Target, a DUF2299 domain-containing protein from Ignisphaera: MFEEEFIGVEWVKKVEELLKGFGARFEAEESVRIHVGDVIVEVSESGGGFAIALSIEIPKSLSLEDVDRCANAYRDMLKLLVKSGTEPSYELDTSIGYTFLRATIELKDVSEVLDLLRKMLS

Starting antibody Fv, numbered sequentially along each chain: VH: QVQLQQSGAELVKPGASVKLSCKASGYIFTYGTFQWVKQRPGQGLEWIGEIFIGSGRRNYNQKFKGKATLTVDTSSSTAYMQLSSLTSEDSAVYYCANATPDSMYWGQGTTLTVSS VL: DVVMTQTPLSLPVSLGDQASISCRSSQSPLDSPGDNNVHWYLQKPGQSPKLLIYKVSIRASGVPDRFSGSGSGTDFTLKISRVEAEDLGVYFCSQRSHSRITFGGGTKLEIK

Backbone model:
């Protein structure tokens, strides 16, 4: 199996190096998805710069277990945002069978991405 | 009562670009996704990608990165897909679909023919 | 990507028969948190696809109760308890995981 995503964008390699230093769980392709419990933190290109999006799933059908899981996920999202020191924009992204609450932070360059990730993951 | 009206059939030459449209009516164009699907004659469905109306976030099938570009224009309630560097392999019917958590509505399809 | 393998490719039936269509994923199609985002569609001749079943087993609005979905892990099944003429066409499954959607290859339900 060839590693085609490693032939790709230089910023992905820089983010991967940082994440390996933290021992983070992630997947890297054209974007980088970082798993912090049930929070998904994704770094992607956006409008000539970058975006970091924090996402948690809001289940359509709720059980008592879902309530605890959602509360924990939202708490973890808020902790990451506090560490980042930023004001995100919030959106609900919905598709068939799911809804995600996303908190998105727009950034100008990869240096800002790395700085913000260091804050959130520390 | 969501209705999706896709743009008309296209006949284009290899190497050109085309922009297909998908106009929505019958709901408020504020959340959900638009998804795009390719179907070659006599073949199955192939997911191209999606765009979330609320965030503008896009997800693409790896095969279509660099080929397809998805946008939305909320003022006209229209989703767009641009296909670039067309080849005969891009000849297909292209569907748009609007998806919400429990509903999915499909356009009628647009036939694209790429011929020299 | 997660590959969805549908069987059979063609399913000839008589009206009134039960029909069963299988879809197998190459790996578990779970997103976080762990609900299966496996969906079923019907494309009638000359028409766009239509959603039948979402999240394995939930019927979309207006879908008759003779359609049912089941499954877990990597194995998913669509059943039609009594096939009617309006059920003929090509059935597709799909899955969503890791921000990607893939479709099965399709199953043509046709009269013997």
């Amino acid at each position: 199996m060839f590693e085609e995503e490693f032939i790709g964008v230089e910023w992905v390699k820089k983010v991967e190096e940082l994440l390996k230093g933290f021992g983070a769980r992630f997947e890297a392709e054209e974007s980088v998805r970082i798993h912090v419990g049930d929070v998904i933190v994704e770094v992607s290109e956006s409008g000539g710069g970058f975006a970091i999006a924090l996402s948690i799933e809001i289940p359509k059908s709720l059980s008592l277990e879902d309530v605890d899981r959602c509360a924990n996920a939202y708490r973890d999202m808020l902790k990451l945002l506090v560490k980042s020191g930023t004001e995100p924009s919030y959106e609900l992204d919905t598709s068939i069978g799911y809804t995600f609450l996303r908190a998105t932070i727009e950034l100008k360059d990869v240096s800002e991405v790395l700085d913000l990730l260091r804050k959130m993951l520390s | 009562q969501v209705q999706l009206q896709q743009s008309g059939a296209e006949l284009v030459k290899p190497g050109a670009s085309v922009k297909l449209s998908c106009k929505a009516s019958g709901y408020i164009f504020t959340y959900g996704t638009f998804q795009w699907v390719k179907q070659r004659p006599g073949q199955g469905l192939e997911w191209i990608g999606e765009i979330f109306i609320g965030s503008g976030r896009r997800n693409y099938n790896q095969k279509f990165k660099g080929k397809a570009t998805l946008t939305v224009d909320t003022s006209s309630s229209t989703a767009y897909m641009q296909l670039s560097s067309l080849t005969s392999e891009d000849s297909a019917v292209y569907y748009c679909a609007n998806a919400t958590p429990d509903s999915m509505y499909w356009g009628q399809g647009t036939t694209l023919t790429v011929s020299s | 990507d997660v590959v969805m393998t549908q069987t059979p490719l063609s399913l000839p039936v008589s009206l009134g028969d039960q029909a069963s269509i299988s879809c197998r994923s190459s790996q578990s199609p779970l997103d976080s948190p762990g609900d299966n985002n496996v969906h079923w569609y019907l494309q009638k001749p000359g028409q766009s696809p239509k959603l039948l079943i979402y999240k394995v087993s939930i019927r979309a609005s207006g879908v008759p109760d003779r359609f049912s979905g089941s499954g877990s892990g990597t194995d998913f099944t669509l059943k039609i308890s009594r096939v009617e003429a309006e059920d003929l066409g090509v059935y597709f499954c799909s899955q969503r995981s890791h921000s990607r959607i893939t479709f099965g290859g399709g199953t043509k339900l046709e009269i013997k």

All structures and binding outcomes described here were computational predictions, and none was measured experimentally.

## Round 1: VH P101E

Modeling suggested that, with VH P101E in CDR-H3, the binder gained affinity for the target. The proline had rested against target T94 and shared a main-chain hydrogen bond with target G97. Glutamate preserved these interactions and also reached target K60. Elsewhere, the hydrogen bonds from VL R96 to target Y98 and from VL S99 to target R33 disappeared.

The longer reach of the new side chain was a plausible source of the gain. Although glutamate complements lysine in charge, the modeled contact was one of packing, with no salt bridge. This variant became the incumbent, the best design so far and the basis for further mutation.

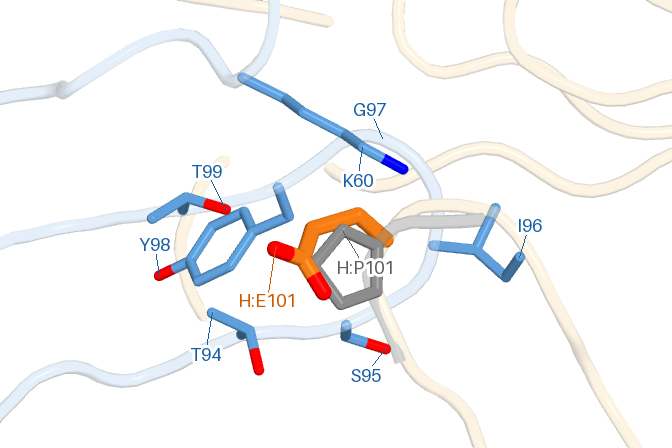
VH P101E, with the old side chain in gray, the new one in orange, and target residues including K60, T94 and G97 in blue. Each close-up shows one of several predicted models, with close polar atoms joined by dashes; the text goes by what most predictions agree on, which may be fewer bonds.

## Round 2: VL S99D

With VL S99D in CDR-L3, predicted binding came out about equal to that of the incumbent. The serine had only grazed target R33, whereas aspartate formed a salt bridge with it. The new carboxylate also lay near target E42, however, so repulsion from that acid may have canceled the attraction to the arginine. The mutation was not retained.

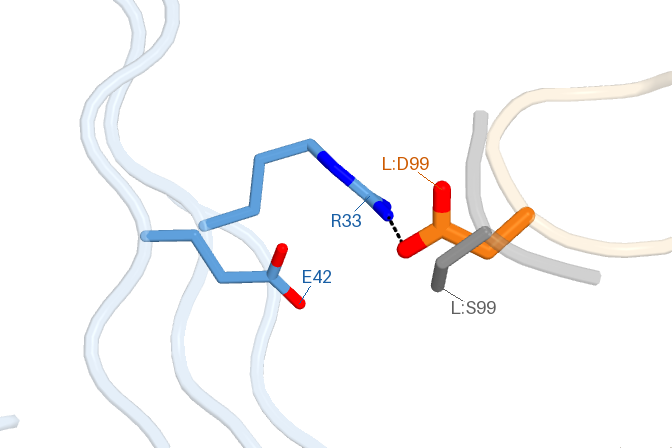
VL S99D beside target R33 and E42.

## Round 3: VL N37T

With VL N37T in CDR-L1, the computed affinity for the target stayed where it was. Asparagine had hydrogen-bonded to the backbone of target G97, a residue that the shorter threonine scarcely reached. Meanwhile, target Y98 gained packing from VH E101 and a hydrogen bond from VL R96, which may have made up for the loss. The incumbent was unchanged.

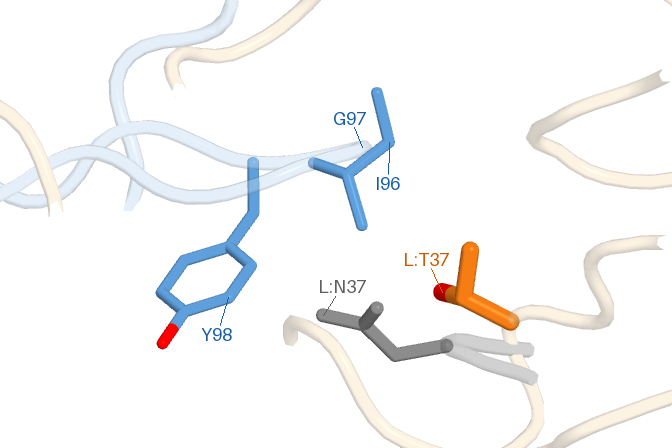
VL N37T beside target I96, G97 and Y98.

## Round 4: VH T100P, VL D31E and VL H39K

The combination of VH T100P in CDR-H3 with VL D31E and VL H39K in CDR-L1 was expected to weaken binding severely. In the incumbent, VH T100 made a main-chain hydrogen bond with target I96, VL H39 packed against the same isoleucine, and VL D31 lay at the margin of target R33.

The variant could not be placed reliably on the target, so its contacts were unknown. Proline restricts the backbone and lacks an amide hydrogen, and lysine would bring a charge next to a hydrophobic side chain. Either could have disturbed the site around target I96, but no single mutation could be blamed. All were discarded.

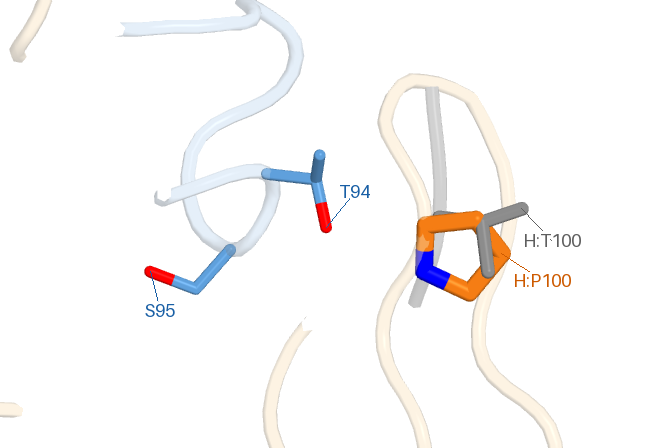
VH T100P shown with target T94 and S95.

## Round 5: VL S32L

Bearing VL S32L in CDR-L1, the binder was predicted to bind the target with essentially unchanged strength. Serine had made only glancing contact with target F100, while leucine packed against both F100 and target D38. At the same time, VL D35 came close to the like-charged target E57. That repulsion, or the poor match between leucine and an acidic neighbor, may have offset the added hydrophobic contact. The incumbent kept its serine.

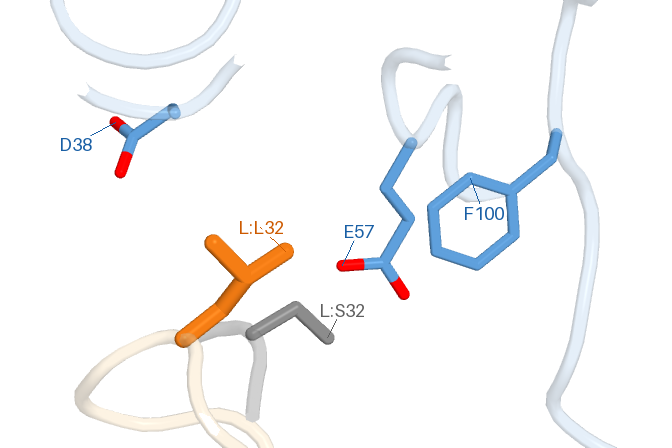
VL S32L shown with target D38, E57 and F100.

## Round 6: VH S55T

VH S55T in CDR-H2 amounted to a setback for predicted binding. Serine had packed against target E91 and hydrogen-bonded to target D93. Threonine kept the packing but lost the hydrogen bond. Since both residues carry a hydroxyl, the added methyl group probably kept it from lining up with the carboxylate, an example of how a conservative mutation can upset a directional contact. The mutation was rejected.

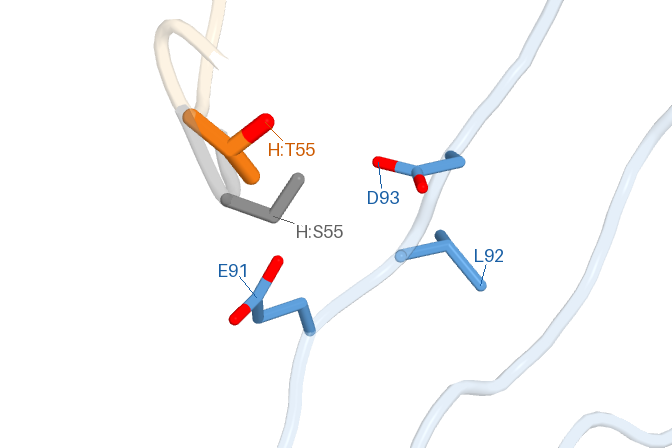
VH S55T beside target E91, L92 and D93.

## Round 7: VL S99G

Modeling suggested that the binder lost affinity upon the VL S99G mutation in CDR-L3. The serine's marginal contact with target R33 vanished, and glycine made no persistent contact in its place. Interactions were gained elsewhere: VH A99 packed against target I96, VL K55 hydrogen-bonded to the backbone of target G97, and VL R96 hydrogen-bonded to target Y98.

The contacts therefore did not readily explain the decline. Because aspartate had been tolerated here, one possibility was that glycine left the loop too flexible. The incumbent stood.

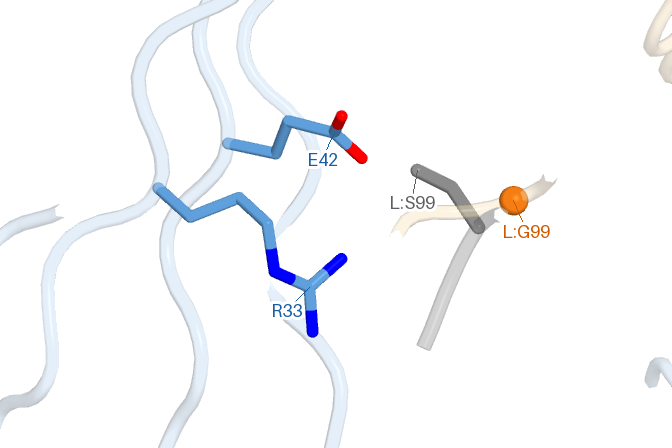
VL S99G shown with target R33 and E42.

## Round 8: VH Y31T

With VH Y31T in CDR-H1, computed binding came out roughly level with the incumbent's. Tyrosine and threonine each merely brushed target T94, suggesting that the aromatic ring contributed little in this background. The mutation was not carried forward.

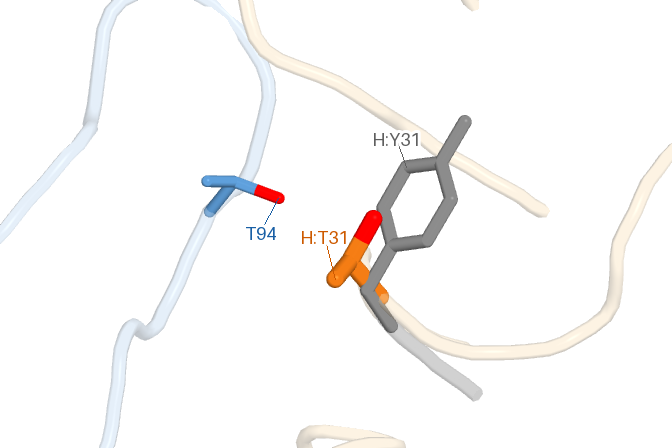
VH Y31T beside target T94.

## Round 9: VH S103I

With VH S103I in CDR-H3, the predicted affinity fell sharply. The serine had been only in faint contact with target I96, and the variant yielded no dependable bound structure. The loss of so slight a contact could hardly account for the result. A bulky, β-branched residue may instead have crowded or reshaped CDR-H3, whose main chain bonded to target I96 and G97. The serine was retained.

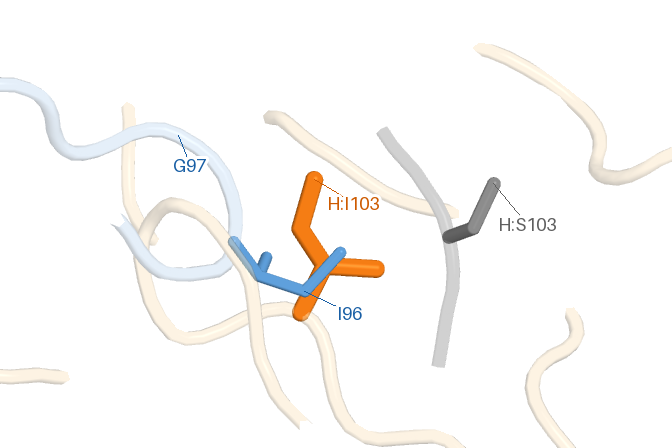
VH S103I, with the variant superposed on the earlier design's pose, beside target I96 and G97.

## Round 10: VH E101G, VL H98Y and VL R100T

Together, VH E101G in CDR-H3 and VL H98Y and VL R100T in CDR-L3 were expected to weaken binding. Glycine at VH 101 kept the main-chain hydrogen bond with target G97 but gave up packing against target K60 and T94. Tyrosine at VL 98 preserved the histidine's contact with target R33 and added target I40. Threonine at VL 100 had no lasting contact, whereas arginine had formed salt bridges with target E29 and E30.

The lost packing and ion pairs probably outweighed the gains, which included a salt bridge between VL K55 and target E57. This round alone could not separate the mutations, and the set was rejected.

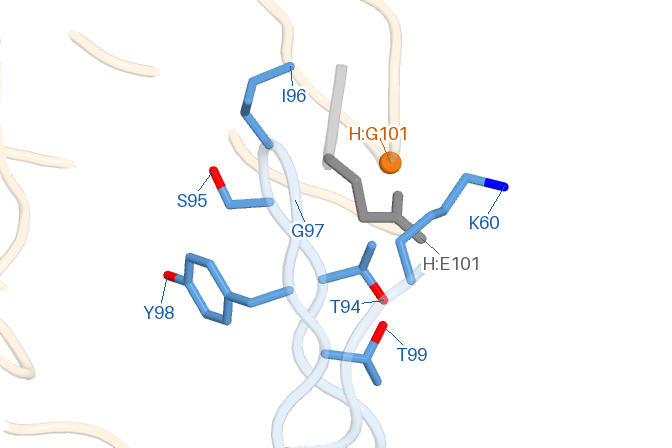
VH E101G shown with target residues including K60, T94 and G97.

## Round 11: VH F52I

Bearing VH F52I in CDR-H2, the binder was predicted to bind far less strongly. Phenylalanine had lain against target D93, T94 and Y98, and with isoleucine the binding mode became uncertain. Hydrophobicity alone thus appeared insufficient, and the broad, flat ring was probably needed to span these residues. The incumbent was kept.

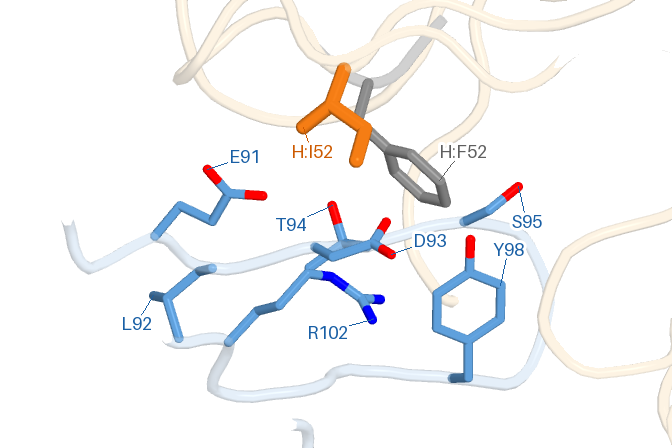
VH F52I shown with target residues including D93, T94 and Y98.

## Round 12: VH E101H

VH E101H in CDR-H3 was, by prediction, a neutral change. Like glutamate, histidine packed against target K60 and kept the main-chain bond with target G97. Its other packing shifted from target T94 to G97 and Y98, and it added hydrogen bonds with target T94, S95, Y98 and T99, mostly involving backbone atoms.

The richer network brought no evident benefit, perhaps because polar groups must shed water to form such bonds. The tie suggested that reaching target K60 mattered more than carrying a negative charge. Glutamate remained in the incumbent.

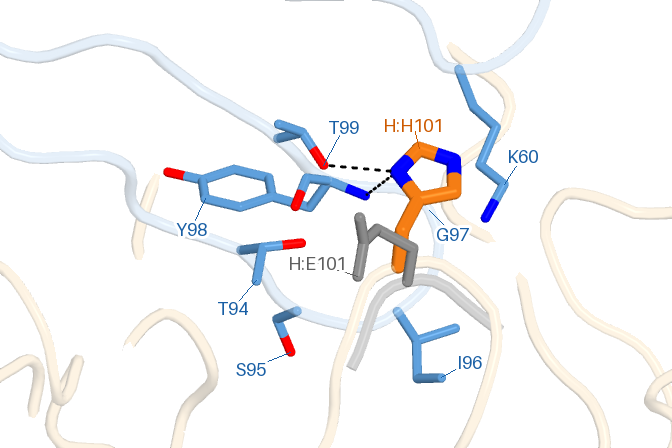
VH E101H beside target K60 and the segment from T94 to T99.

## Round 13: VL H98Y

Modeling suggested that, with VL H98Y alone in CDR-L3, the binder gained affinity. Histidine had packed only against target R33. Tyrosine kept that contact, extended to target I40 and F100, and hydrogen-bonded to target S55 and R102. A larger ring tipped with a hydroxyl appeared well suited to this strand surface, where hydrophobic and polar side chains were intermixed.

The variant became the incumbent. Its gain also implied that the setback in round 10 had involved VH E101G, VL R100T or both.

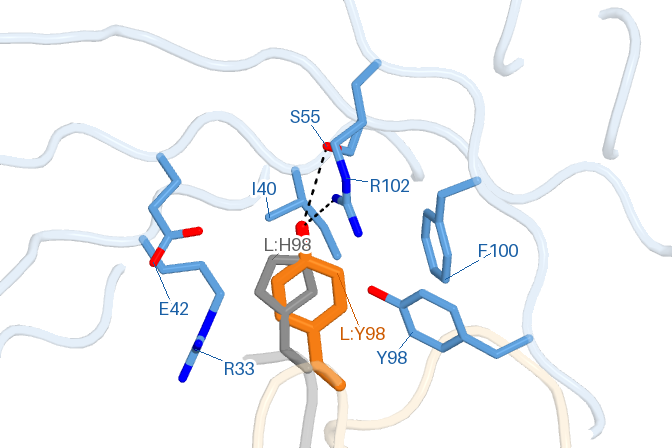
VL H98Y among target residues including R33, I40, S55, F100 and R102.

## Round 14: VH G54D, VL P29L and VL G34L

With VH G54D in CDR-H2 and VL P29L and VL G34L in CDR-L1, predicted binding came out stronger than for the incumbent. VH G54 had hardly reached target E91, whereas aspartate packed against it and hydrogen-bonded to the backbone of target L92. VL G34 had only skimmed target E57, whereas leucine settled against target Y98 and F100, aromatic partners that suit a nonpolar side chain. Neither proline nor leucine at VL 29 engaged the target consistently. Elsewhere, VH T33 gained a main-chain hydrogen bond with target T94.

The side chains that replaced the glycines offered the simplest explanation, but their shares could not be separated, and an indirect effect of VL P29L remained possible. All three mutations entered the new incumbent.

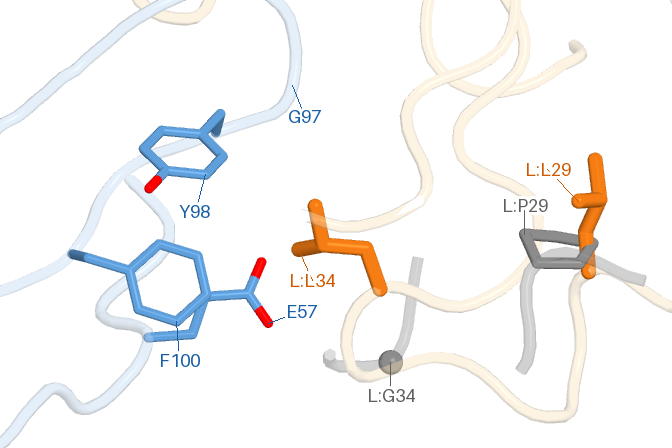
VL G34L and VL P29L shown with target E57, G97, Y98 and F100.

## Round 15: VH G32R, VH F52Y and VL R96G

With VH G32R in CDR-H1, VH F52Y in CDR-H2 and VL R96G in CDR-L3, the computed affinity fell steeply. Arginine at VH 32, like glycine, made only slight contact with target T94. Tyrosine at VH 52 packed against and hydrogen-bonded to target D93 but lost the phenylalanine's contacts with target T94 and Y98. Glycine at VL 96 removed the arginine's packing against target Y98.

The effects spread across the interface. The salt bridge from VH K65 to target E30 was lost, as were the hydrogen bond from VL N37 to target G97 and the contact of VL Y98 with target R33. New packing arose between VH A99 and target S95, VH E101 and target Y98, and VL P33 and target R33. Disruption around target Y98 was a plausible cause of the decline, although no mutation was isolated. The set was discarded.

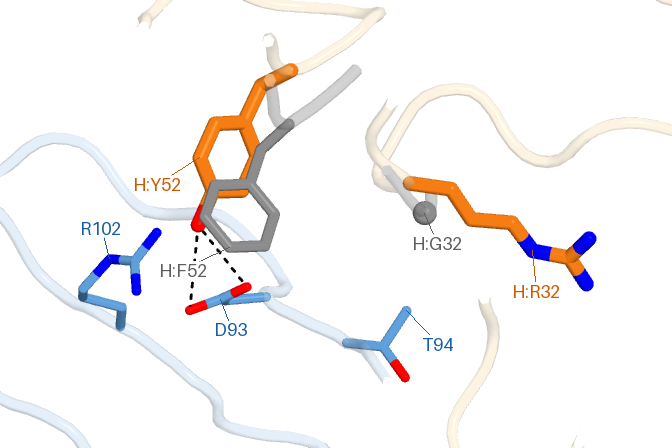
VH F52Y and VH G32R, with the previous binder superposed on the new pose, shown with target D93, T94 and R102.

## Resulting design

The best design was the incumbent from round 14, which carried VH G54D, VH P101E, VL P29L, VL G34L and VL H98Y. It was predicted to bind far better than the starting Fv, and its interface was modeled with confidence.

Its sequence: VH: QVQLQQSGAELVKPGASVKLSCKASGYIFTYGTFQWVKQRPGQGLEWIGEIFIDSGRRNYNQKFKGKATLTVDTSSSTAYMQLSSLTSEDSAVYYCANATEDSMYWGQGTTLTVSS VL: DVVMTQTPLSLPVSLGDQASISCRSSQSLLDSPLDNNVHWYLQKPGQSPKLLIYKVSIRASGVPDRFSGSGSGTDFTLKISRVEAEDLGVYFCSQRSYSRITFGGGTKLEIK

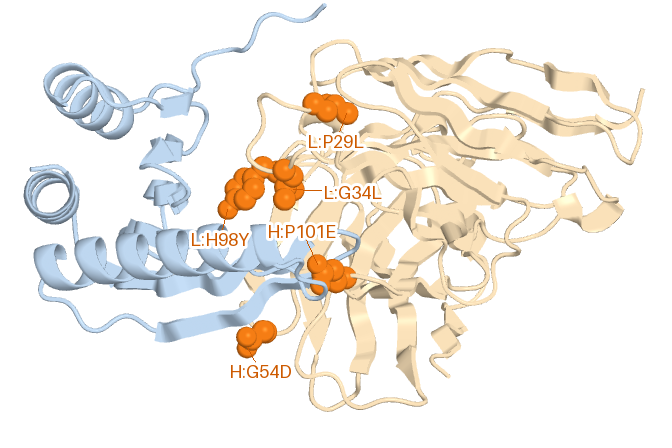
The whole final complex, with the target in pale blue, the binder in pale orange, and side chains that differ from the starting design as orange spheres.

## What the predictions favored

The predictions favored a binder built around the target segment from E91 to F100. Main-chain hydrogen bonds from VH T33, T100 and E101 held target T94 through G97. Target I96 was enclosed by VH A99 and M104 together with VL H39, L51 and Y54, while target Y98 was flanked by VH F52, VL L34 and VL R96. Complementary charges lay outside this core, with VH D102 paired to target K60, VL R100 to target E29 and E30, and VH K65 to target E30.

Single mutations pointed to phenylalanine at VH 52, serine at VH 55 for its bond to target D93, tyrosine at VL 98, and a side chain able to reach target K60 at VH 101, whether glutamate or histidine. Aspartate at VH 54 and leucines at VL 29 and 34 were supported only as a group.

The predictions disfavored isoleucine at VH 52 or 103, threonine at VH 55 and glycine at VL 99. They also disfavored combinations that put proline and lysine at positions holding target I96, withdrew VH 52 and VL 96 from target Y98, or gave up the side-chain contacts of VH E101 and VL R100. Added contacts brought no predicted gain when they also placed a binder carboxylate near target E42 or E57. Overall, the favored designs extended their packing while preserving the main-chain hydrogen bonds and close fit of the core.